# Reading a nanobody interface on a DUF982 protein

The nanobody covers a mixed surface on its target, a DUF982 domain-containing protein from Alphaproteobacteria: an N-terminal strand, a helix bearing charged and aromatic side chains, and the end of another helix.

Target sequence: MTSNVTEADDSVWSSPVRVRVGYGFPETIHGPKEALEYLNWRWPVREGTYYLKALKECAACLQRKLPLERVRETFILASIEAKMLN

Starting nanobody: EVQLVESGGGLVQPGGSLRLSCAASGFTFSKYYMSWVRQAPGKGLEWIGRISDGGLTNYNPSLKSLVTISRDNSKNTLYLQMNSLRAEDTATYYCARLKFFISDGGGFRFSMSYWGQGTTVTVSS

A model of the two together, with the target as the first chain:
């Protein structure tokens, strides 16, 4: 079956997540939209258990299939895996 | 009614700088991704970059070093700072409101739902 395409949810996390790639300036990620964008455009390694889980969960959250704060937890774990959590 | 009004265009010399503004009304500006695009005379649209509702920016790689997008949600205004301008930067510049679409498979895309009348920048060599 073909995937459904929907306009994404506007929701943000109650507490943002700060991340940094290498020696770059820290960036603040406010919710699953920004997180999904960051995972796709700026992530250093496109592999890893939590990276792949974060991609799927951010997408599912934006389709209202998962709670916001669970997805935040997974994004934090992906950030730790990639050595980006600030 | 959704309105986007670009301003700040004009004639500049090569190597110069210019800041464009986009005044937004008729919607909750702070909740939307916004984008800048341009169209040089006789050319198609070229994407410059976008900014999330929270301030996360992404740029066309060919322009990344020359442009900065910012927003002031308290003033409902989007900005484009351009530096080191060249003759090829001569174009009409548009701001656009984006919709963010997501699929079950995790792919995502943006589409431009509204854009303004544009502001013209001319870089004279």
């Amino acid at each position: 079956m073909t995937s459904n395409v929907t306009e994404a949810d506007d929701s943000v996390w109650s507490s943002p997540v700060r991340v940094r790639v290498g020696y770059g300036f820290p960036e603040t990620i406010h919710g699953p939209k920004e997180a999904l964008e960051y995972l796709n455009w700026r992530w250093p390694v496109r592999e890893g258990t939590y990276y792949l889980k974060a991609l799927k969960e951010c997408a599912a959250c934006l389709q209202r299939k998962l709670p916001l704060e669970r997805v935040r937890e997974t994004f934090i774990l992906a950030s730790i895996e990639a050595k980006m959590l600030n | 009614e959704v309105q986007l009004v670009e301003s700040g265009g004009g004639l500049v010399q090569p190597g110069g700088s210019l800041r464009l503004s986009c005044a937004a009304s008729g919607f909750t500006f702070s909740k939307y991704y916004m984008s800048w695009v341009r169209q040089a005379p006789g050319k198609g649209l070229e994407w410059i970059g976008r900014i999330s509702d929270g301030g996360l920016t992404n740029y066309n790689p060919s322009l990344k070093s020359l442009v900065t997008i910012s927003r002031d949600n308290s003033k409902n205004t989007l900005y484009l700072q351009m530096n080191s301008l060249r003759a090829e930067d001569t174009a009409t510049y548009y701001c656009a409101r984006l919709k963010f679409f997501i699929s079950d498979g995790g792919g995502f895309r943006f589409s431009m739902s509204y854009w303004g009348q544009g502001t013209t920048v001319t870089v004279s060599s």

All structures and effects on binding here are a prediction model's presumably sensible guesses, and none is measured. Numbering runs sequentially along each chain and follows no antibody scheme. Each step makes replacements in the binder and is compared with the parent sequence, the best design up to that point.

## The CDR loops across the site

What follows from I102L/G105R in CDR3? I102 forms a backbone hydrogen bond with target T6 and rests against A8, A59, L62 and Q63, while G105 has no steady partner.

Prediction: The variant ranks worse and cannot be placed reliably on the target. The site may prefer isoleucine's shape, or the loop may need glycine's flexibility.

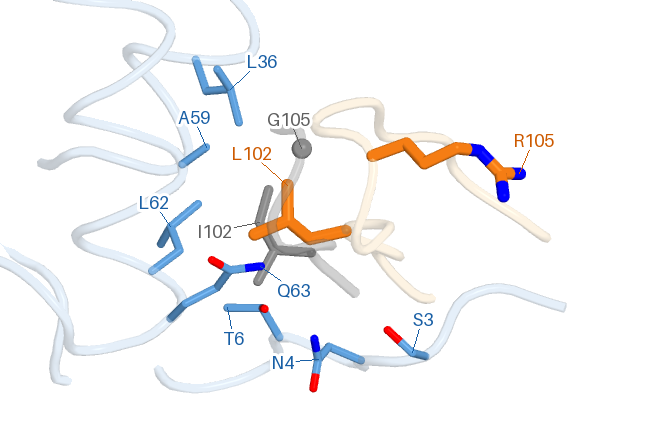
I102L/G105R near target T6, A59, L62 and Q63, with old side chains gray, new ones orange and target residues blue. Only one of the repeated predictions is pictured each time, with dashes for its possible hydrogen bonds; the text goes by what most predictions agree on, which may be fewer bonds.

How does L56Q/F108Q fare, when L56 lies against target E34, E37 and Y38, and F108 against target L36 and N40?

Prediction: It is predicted to bind far worse, with an uncertain binding mode. Both replacements put a polar amide where a hydrophobic group covers the helix, which probably weakens the packing.

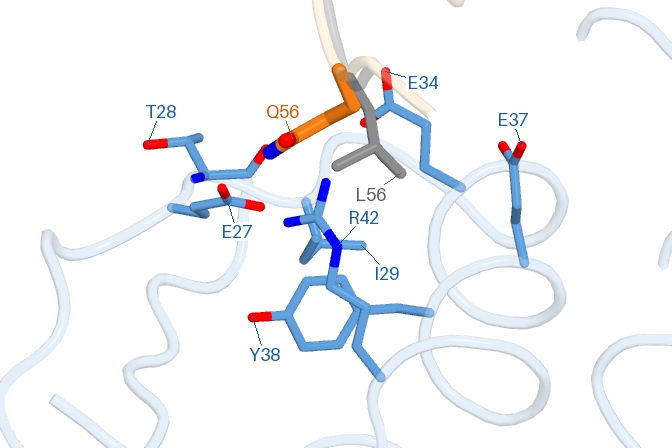
L56Q, overlaid on the parent's pose, near target E34, E37 and Y38.

What about T57W/F101K/F108Y/R109M? The T57 backbone bonds to target R42, F101 covers target V5, T6 and E7, F108 meets target L36 and N40, and R109 grazes target V5.

Prediction: This combination ranks far better and becomes the parent sequence. Y108 keeps the old contacts and adds hydrogen bonds to target E37 and W41. W57 leans on target R42, K101 on V5 and T6, and M109 on V5. Binder K99 gains a salt bridge with target E7, and binder F110 reaches target E37, which loses its hydrogen bond from binder Y33 and its contact with L56. The new hydroxyl plausibly helps, but this step cannot apportion credit.

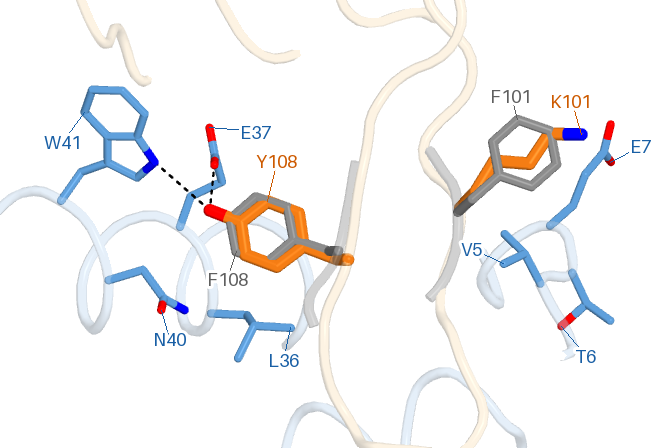
F108Y and F101K with target V5, T6, E37 and W41.

Where does Y33I/Y59W/F100L/F110L rank? Y33 touches target K33, Y59 brushes target W41, F100 sits among target A8, K33 and L62, and F110 meets target E37.

Prediction: It ranks far worse, and no dependable complex emerges. Aliphatic side chains may fail to fill the space left by the rings at 33, 100 and 110.

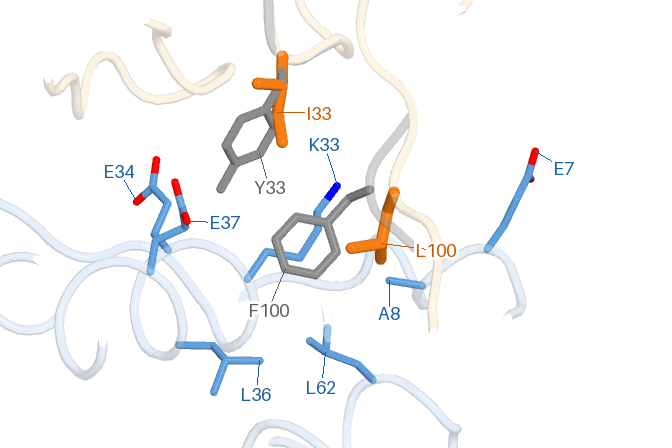
F100L and Y33I, overlaid on the parent's pose, near target A8, K33 and L62.

What does R50K/S52N/I102E/Y108W do? R50 forms a salt bridge with target E37, S52 bonds to target E34, I102 nestles by target A59 and L62, and Y108 bonds to target E37 and W41.

Prediction: The set is predicted to be severely damaging and leaves the pose unresolved. A carboxylate in a largely nonpolar patch is one suspect, and disturbed bonding along the helix is another.

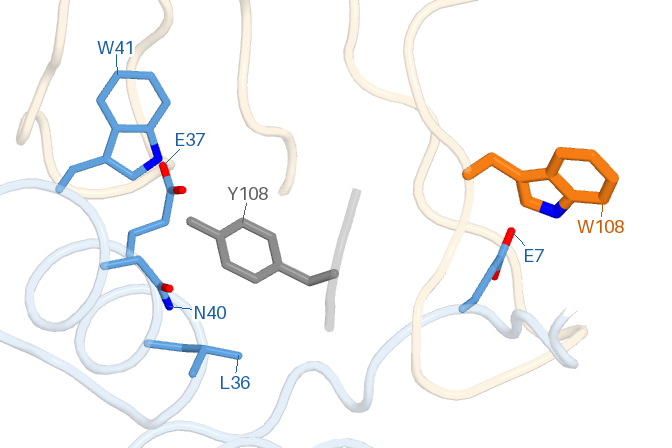
Y108W, overlaid on the parent's pose, near target L36, E37 and W41.

How does Y59F/F110S compare, given that Y59 only skims target W41 and F110 rests on target E37?

Prediction: Binding is predicted to be far worse, with no trustworthy placement. Losing the ring at 110 could uncover the helix or unsettle CDR3, though the replacement at 59 may contribute.

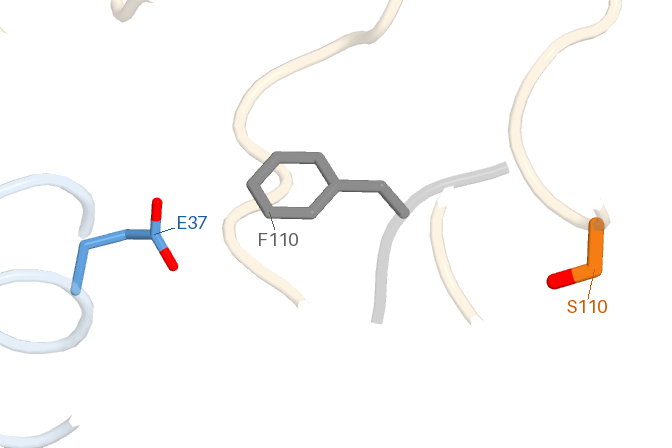
F110S, overlaid on the parent's pose, beside target E37.

## The target's strand and central helix

What happens with G105D alone, at a position without steady target contact?

Prediction: It ranks worse. D105 finds no lasting partner either, while binder F100 loses its backbone bond to target A8, I102 its contact with A8, and K101 its contact with target T6. In this parent, aspartate seems to shift the loop along the strand.

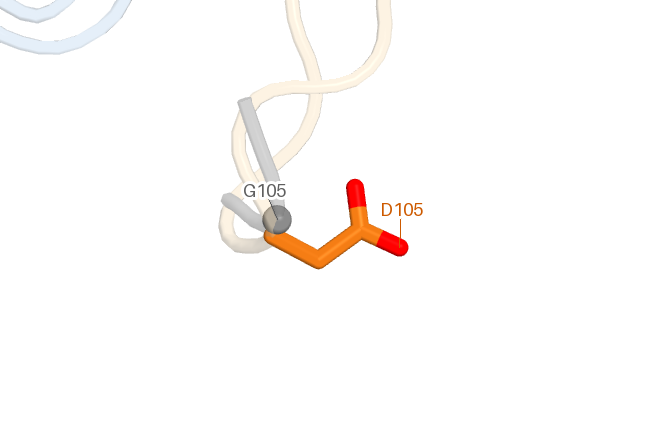
G105D, with no target residue near enough to draw.

L56 now lies against target E34 and Y38. What is the effect of L56N?

Prediction: This replacement is predicted to be highly damaging. N56 still touches target Y38 and hydrogen-bonds to it and to the T28 backbone, but it leaves E34, and binder W57 loses its hold on target R42. The new polar bonds apparently cannot make up for leucine's nonpolar packing.

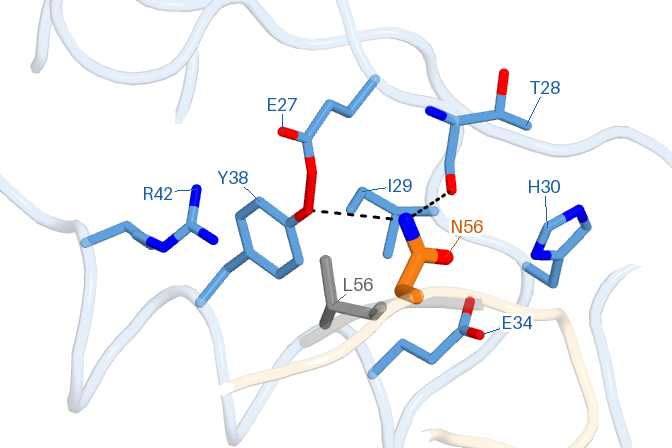
L56N among target T28, E34, Y38 and R42.

How does K101L fare, where the lysine runs alongside target V5 and T6?

Prediction: It is predicted to bind better and is carried forward. L101 contacts target V5 and E7, although binder K99 loses its salt bridge and M109 loosens from target V5. Leucine probably suits the valine and the nonpolar stem of the glutamate better than lysine does.

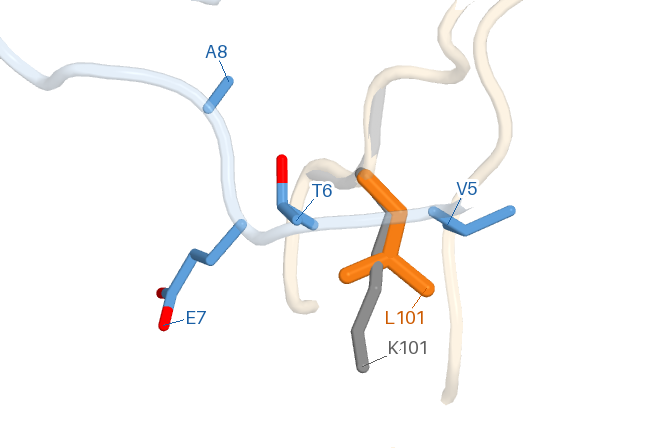
K101L beside target V5, T6 and E7.

What comes of N58I/M109R? N58 hydrogen-bonds to target E37 and touches W41, while M109 hardly reaches target V5.

Prediction: The pair is predicted to be advantageous and gives the new parent sequence. I58 fits against target E37, W41 and R42, while the restored R109 stays peripheral. Binder P61 now meets target W41 and D104 adds a bond to the target N4 backbone, though Y108 leaves target N40. Hydrophobic cover around the tryptophan is the likelier cause, but the replacements are not separated.

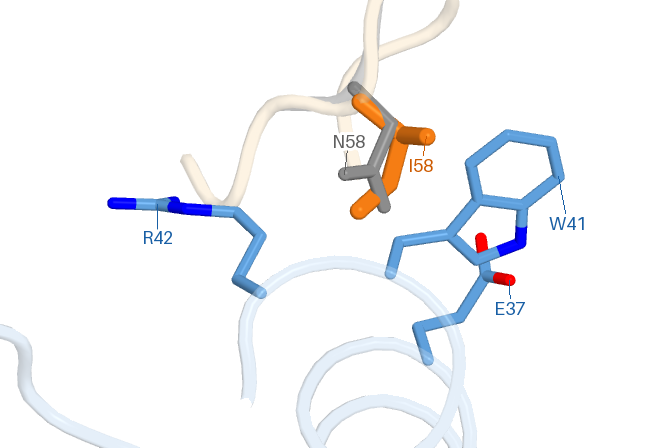
N58I with target E37, W41 and R42.

## The helix glutamates and the rim of the site

Where does S52M/Y108F land, given that S52 hydrogen-bonds to target E34, and Y108 to target E37 and W41?

Prediction: It ranks far worse. M52 lies against target E34 and E37, and F108 against L36, E37 and N40, but neither keeps its hydrogen bonding. The glutamates are probably being covered without adequate polar partners.

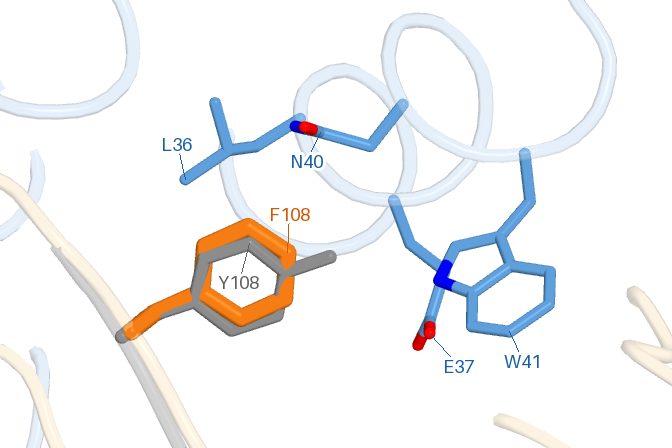
Y108F with target L36, E37, N40 and W41.

What about Y33F/G54S/L56Q/L101D? Y33 now touches target K33 and E37, the G54 backbone bonds to target E34, L56 covers target E34 and Y38, and L101 covers target V5 and E7.

Prediction: The variant is predicted to bind far worse, and its orientation is uncertain. Making both leucines polar may cost packing, and D101 could repel target E7.

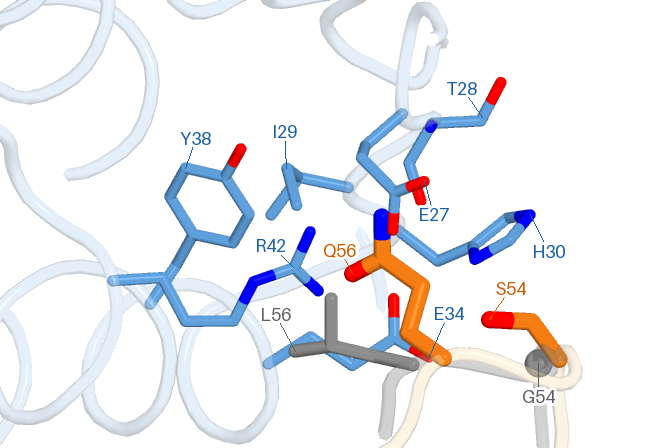
L56Q and G54S, overlaid on the parent's pose, near target E34 and Y38.

How does D104E/G105D compare? D104 holds target N4 through both backbone and side chain, while G105 has no regular contact.

Prediction: The pair is predicted to be tolerated, ranking about level, and the parent sequence stays. E104 keeps the backbone pairing but loses the side-chain bond, D105 grazes target S3, and binder S103 loses its bond to target Q63. The contacts do not explain why D105 is accommodated here but not on its own earlier.

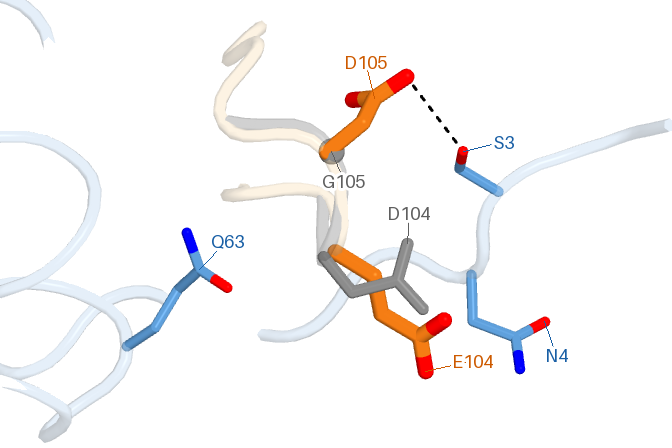
D104E/G105D near target S3, N4 and Q63.

W57 bonds to target R42 through its backbone and also leans against it. What does W57T change?

Prediction: The ranking is essentially unchanged, and W57 is retained. T57 preserves the backbone bond. Packing against target R42 and the binder D104 side-chain bond are lost, while binder Y108 regains target N40. The large ring thus appears dispensable.

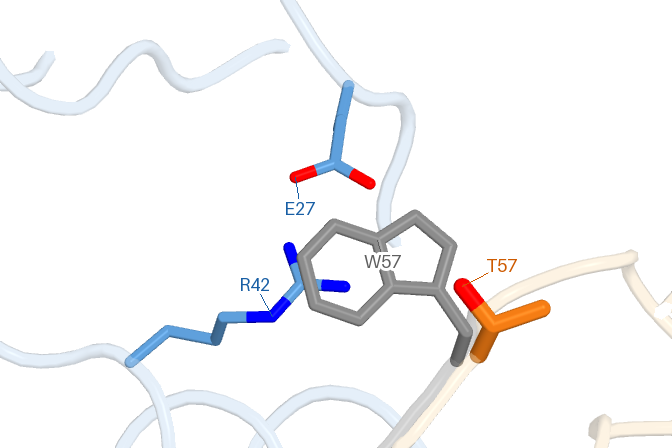
W57T near target E27 and R42.

## CDR3 and its neighboring loops

What results from Y33H/F100Y/L101S/F110K? Y33 and F110 both meet target E37, F100 sits among target A8, K33 and L62, and L101 lies over target V5 and E7.

Prediction: These replacements are predicted to be very damaging, with no well-defined complex. A hydroxyl may crowd the site around 100, and the other changes reduce nonpolar surface, so no single cause stands out.

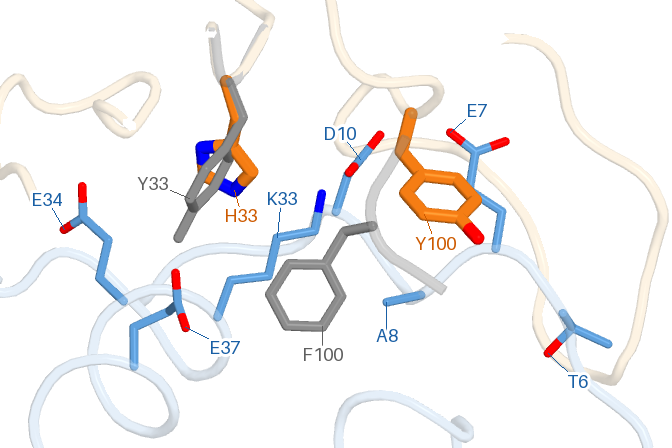
F100Y and Y33H, overlaid on the parent's pose, near target A8, K33 and E37.

How does I58A/K99S fare, when I58 contacts target E37, W41 and R42, and K99 lies along target E7?

Prediction: It ranks far worse. A58 has no steady contact, S99 scarcely reaches target E7, and binder P61 parts from target W41. Both side chains seem too short, and gains elsewhere at target Q63 and N40 do not compensate.

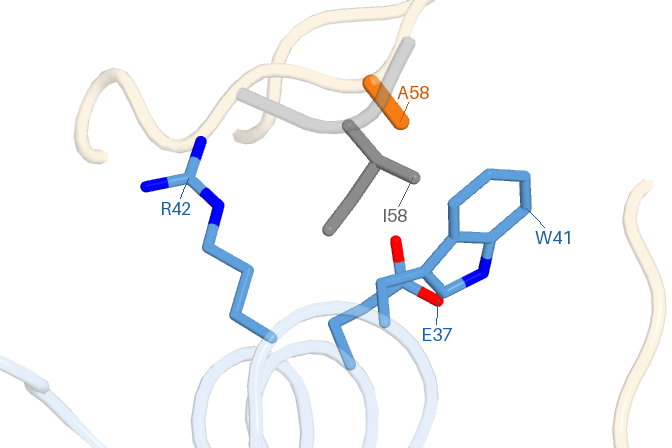
I58A with target E37, W41 and R42.

What does G54D/L101W/I102L/S103Y do? The backbones of G54, I102 and S103 bond to target E34, T6 and Q63 respectively, and L101 touches target V5 and E7.

Prediction: Far worse binding is expected, and the pose is unreliable. D54 may repel target E34, while the reshaped CDR3 side chains could disrupt pairing with the strand.

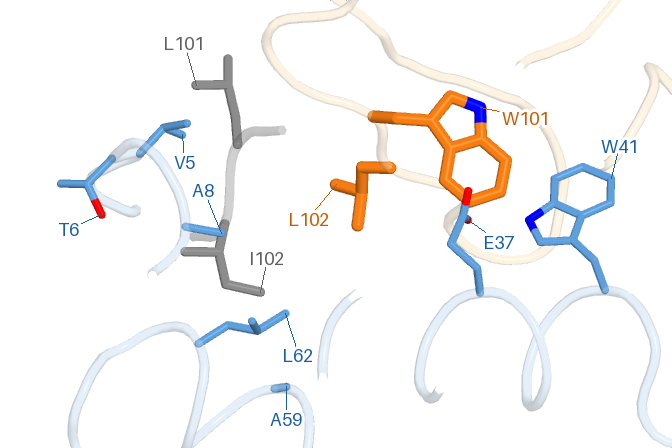
I102L and L101W, overlaid on the parent's pose, near target V5, T6, A59 and L62.

Y108 rests against target L36 and E37 and hydrogen-bonds to E37 and W41. What happens with Y108F alone?

Prediction: The variant ranks worse. F108 keeps the packing and adds target N40, but the hydrogen bonds vanish and binder K99 leaves target E7. This points to a real role for the hydroxyl in the model. Since S52M/Y108F falls further from the same parent, S52M probably carries its own cost.

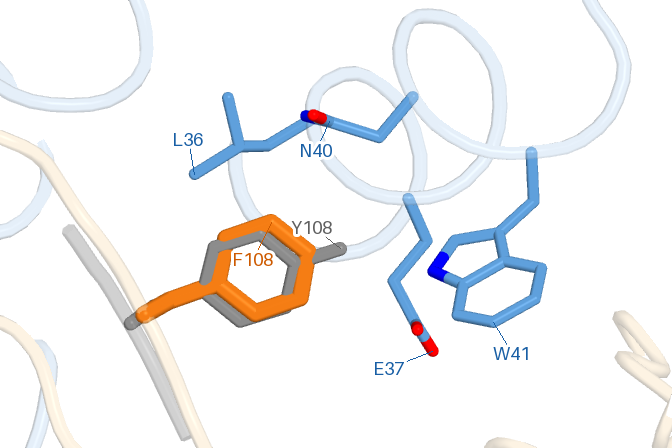
Y108F beside target L36, E37, N40 and W41.

## The whole interface

The best design carries T57W/N58I/F101L/F108Y relative to the start. It ranks far better than the start, and its interface is predicted with confidence.

Final nanobody: EVQLVESGGGLVQPGGSLRLSCAASGFTFSKYYMSWVRQAPGKGLEWIGRISDGGLWIYNPSLKSLVTISRDNSKNTLYLQMNSLRAEDTATYYCARLKFLISDGGGYRFSMSYWGQGTTVTVSS

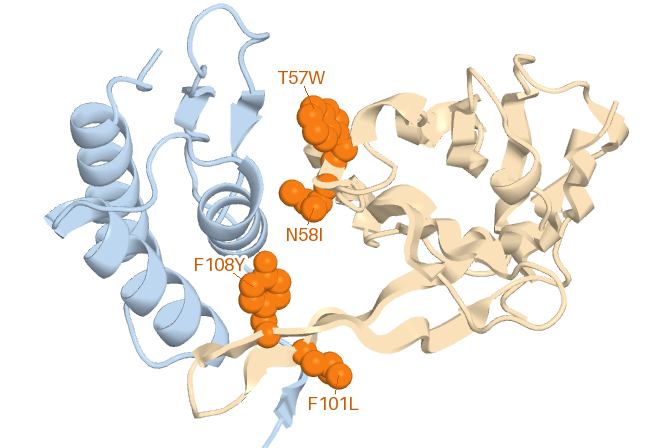
The final complex, with the target pale blue, the binder pale orange and side chains that differ from the start as orange spheres.

On the central helix, the predictions favor polar partners for the glutamates: binder R50 and Y108 for target E37, and binder S52 and the G54 backbone for target E34. Around these they favor substantial aliphatic side chains, with L56 against target Y38 and I58 joining framework W47 and P61 against target W41.

Along the target strand, the favored design pairs the backbones of binder 100, 102 and 104 with target A8, T6 and N4, and leucine outranks lysine at 101. It also keeps Y33, F100, I102 and F110, although these are only ever replaced in combination. Positions 57 and 104 appear more permissive.

The predictions argue against polar side chains at 56, losing the hydroxyls at 52 and 108, and shortening 58 and 99 together. Less firmly, they discourage replacing G105 or introducing charge at the hydrophobic contacts of CDR3.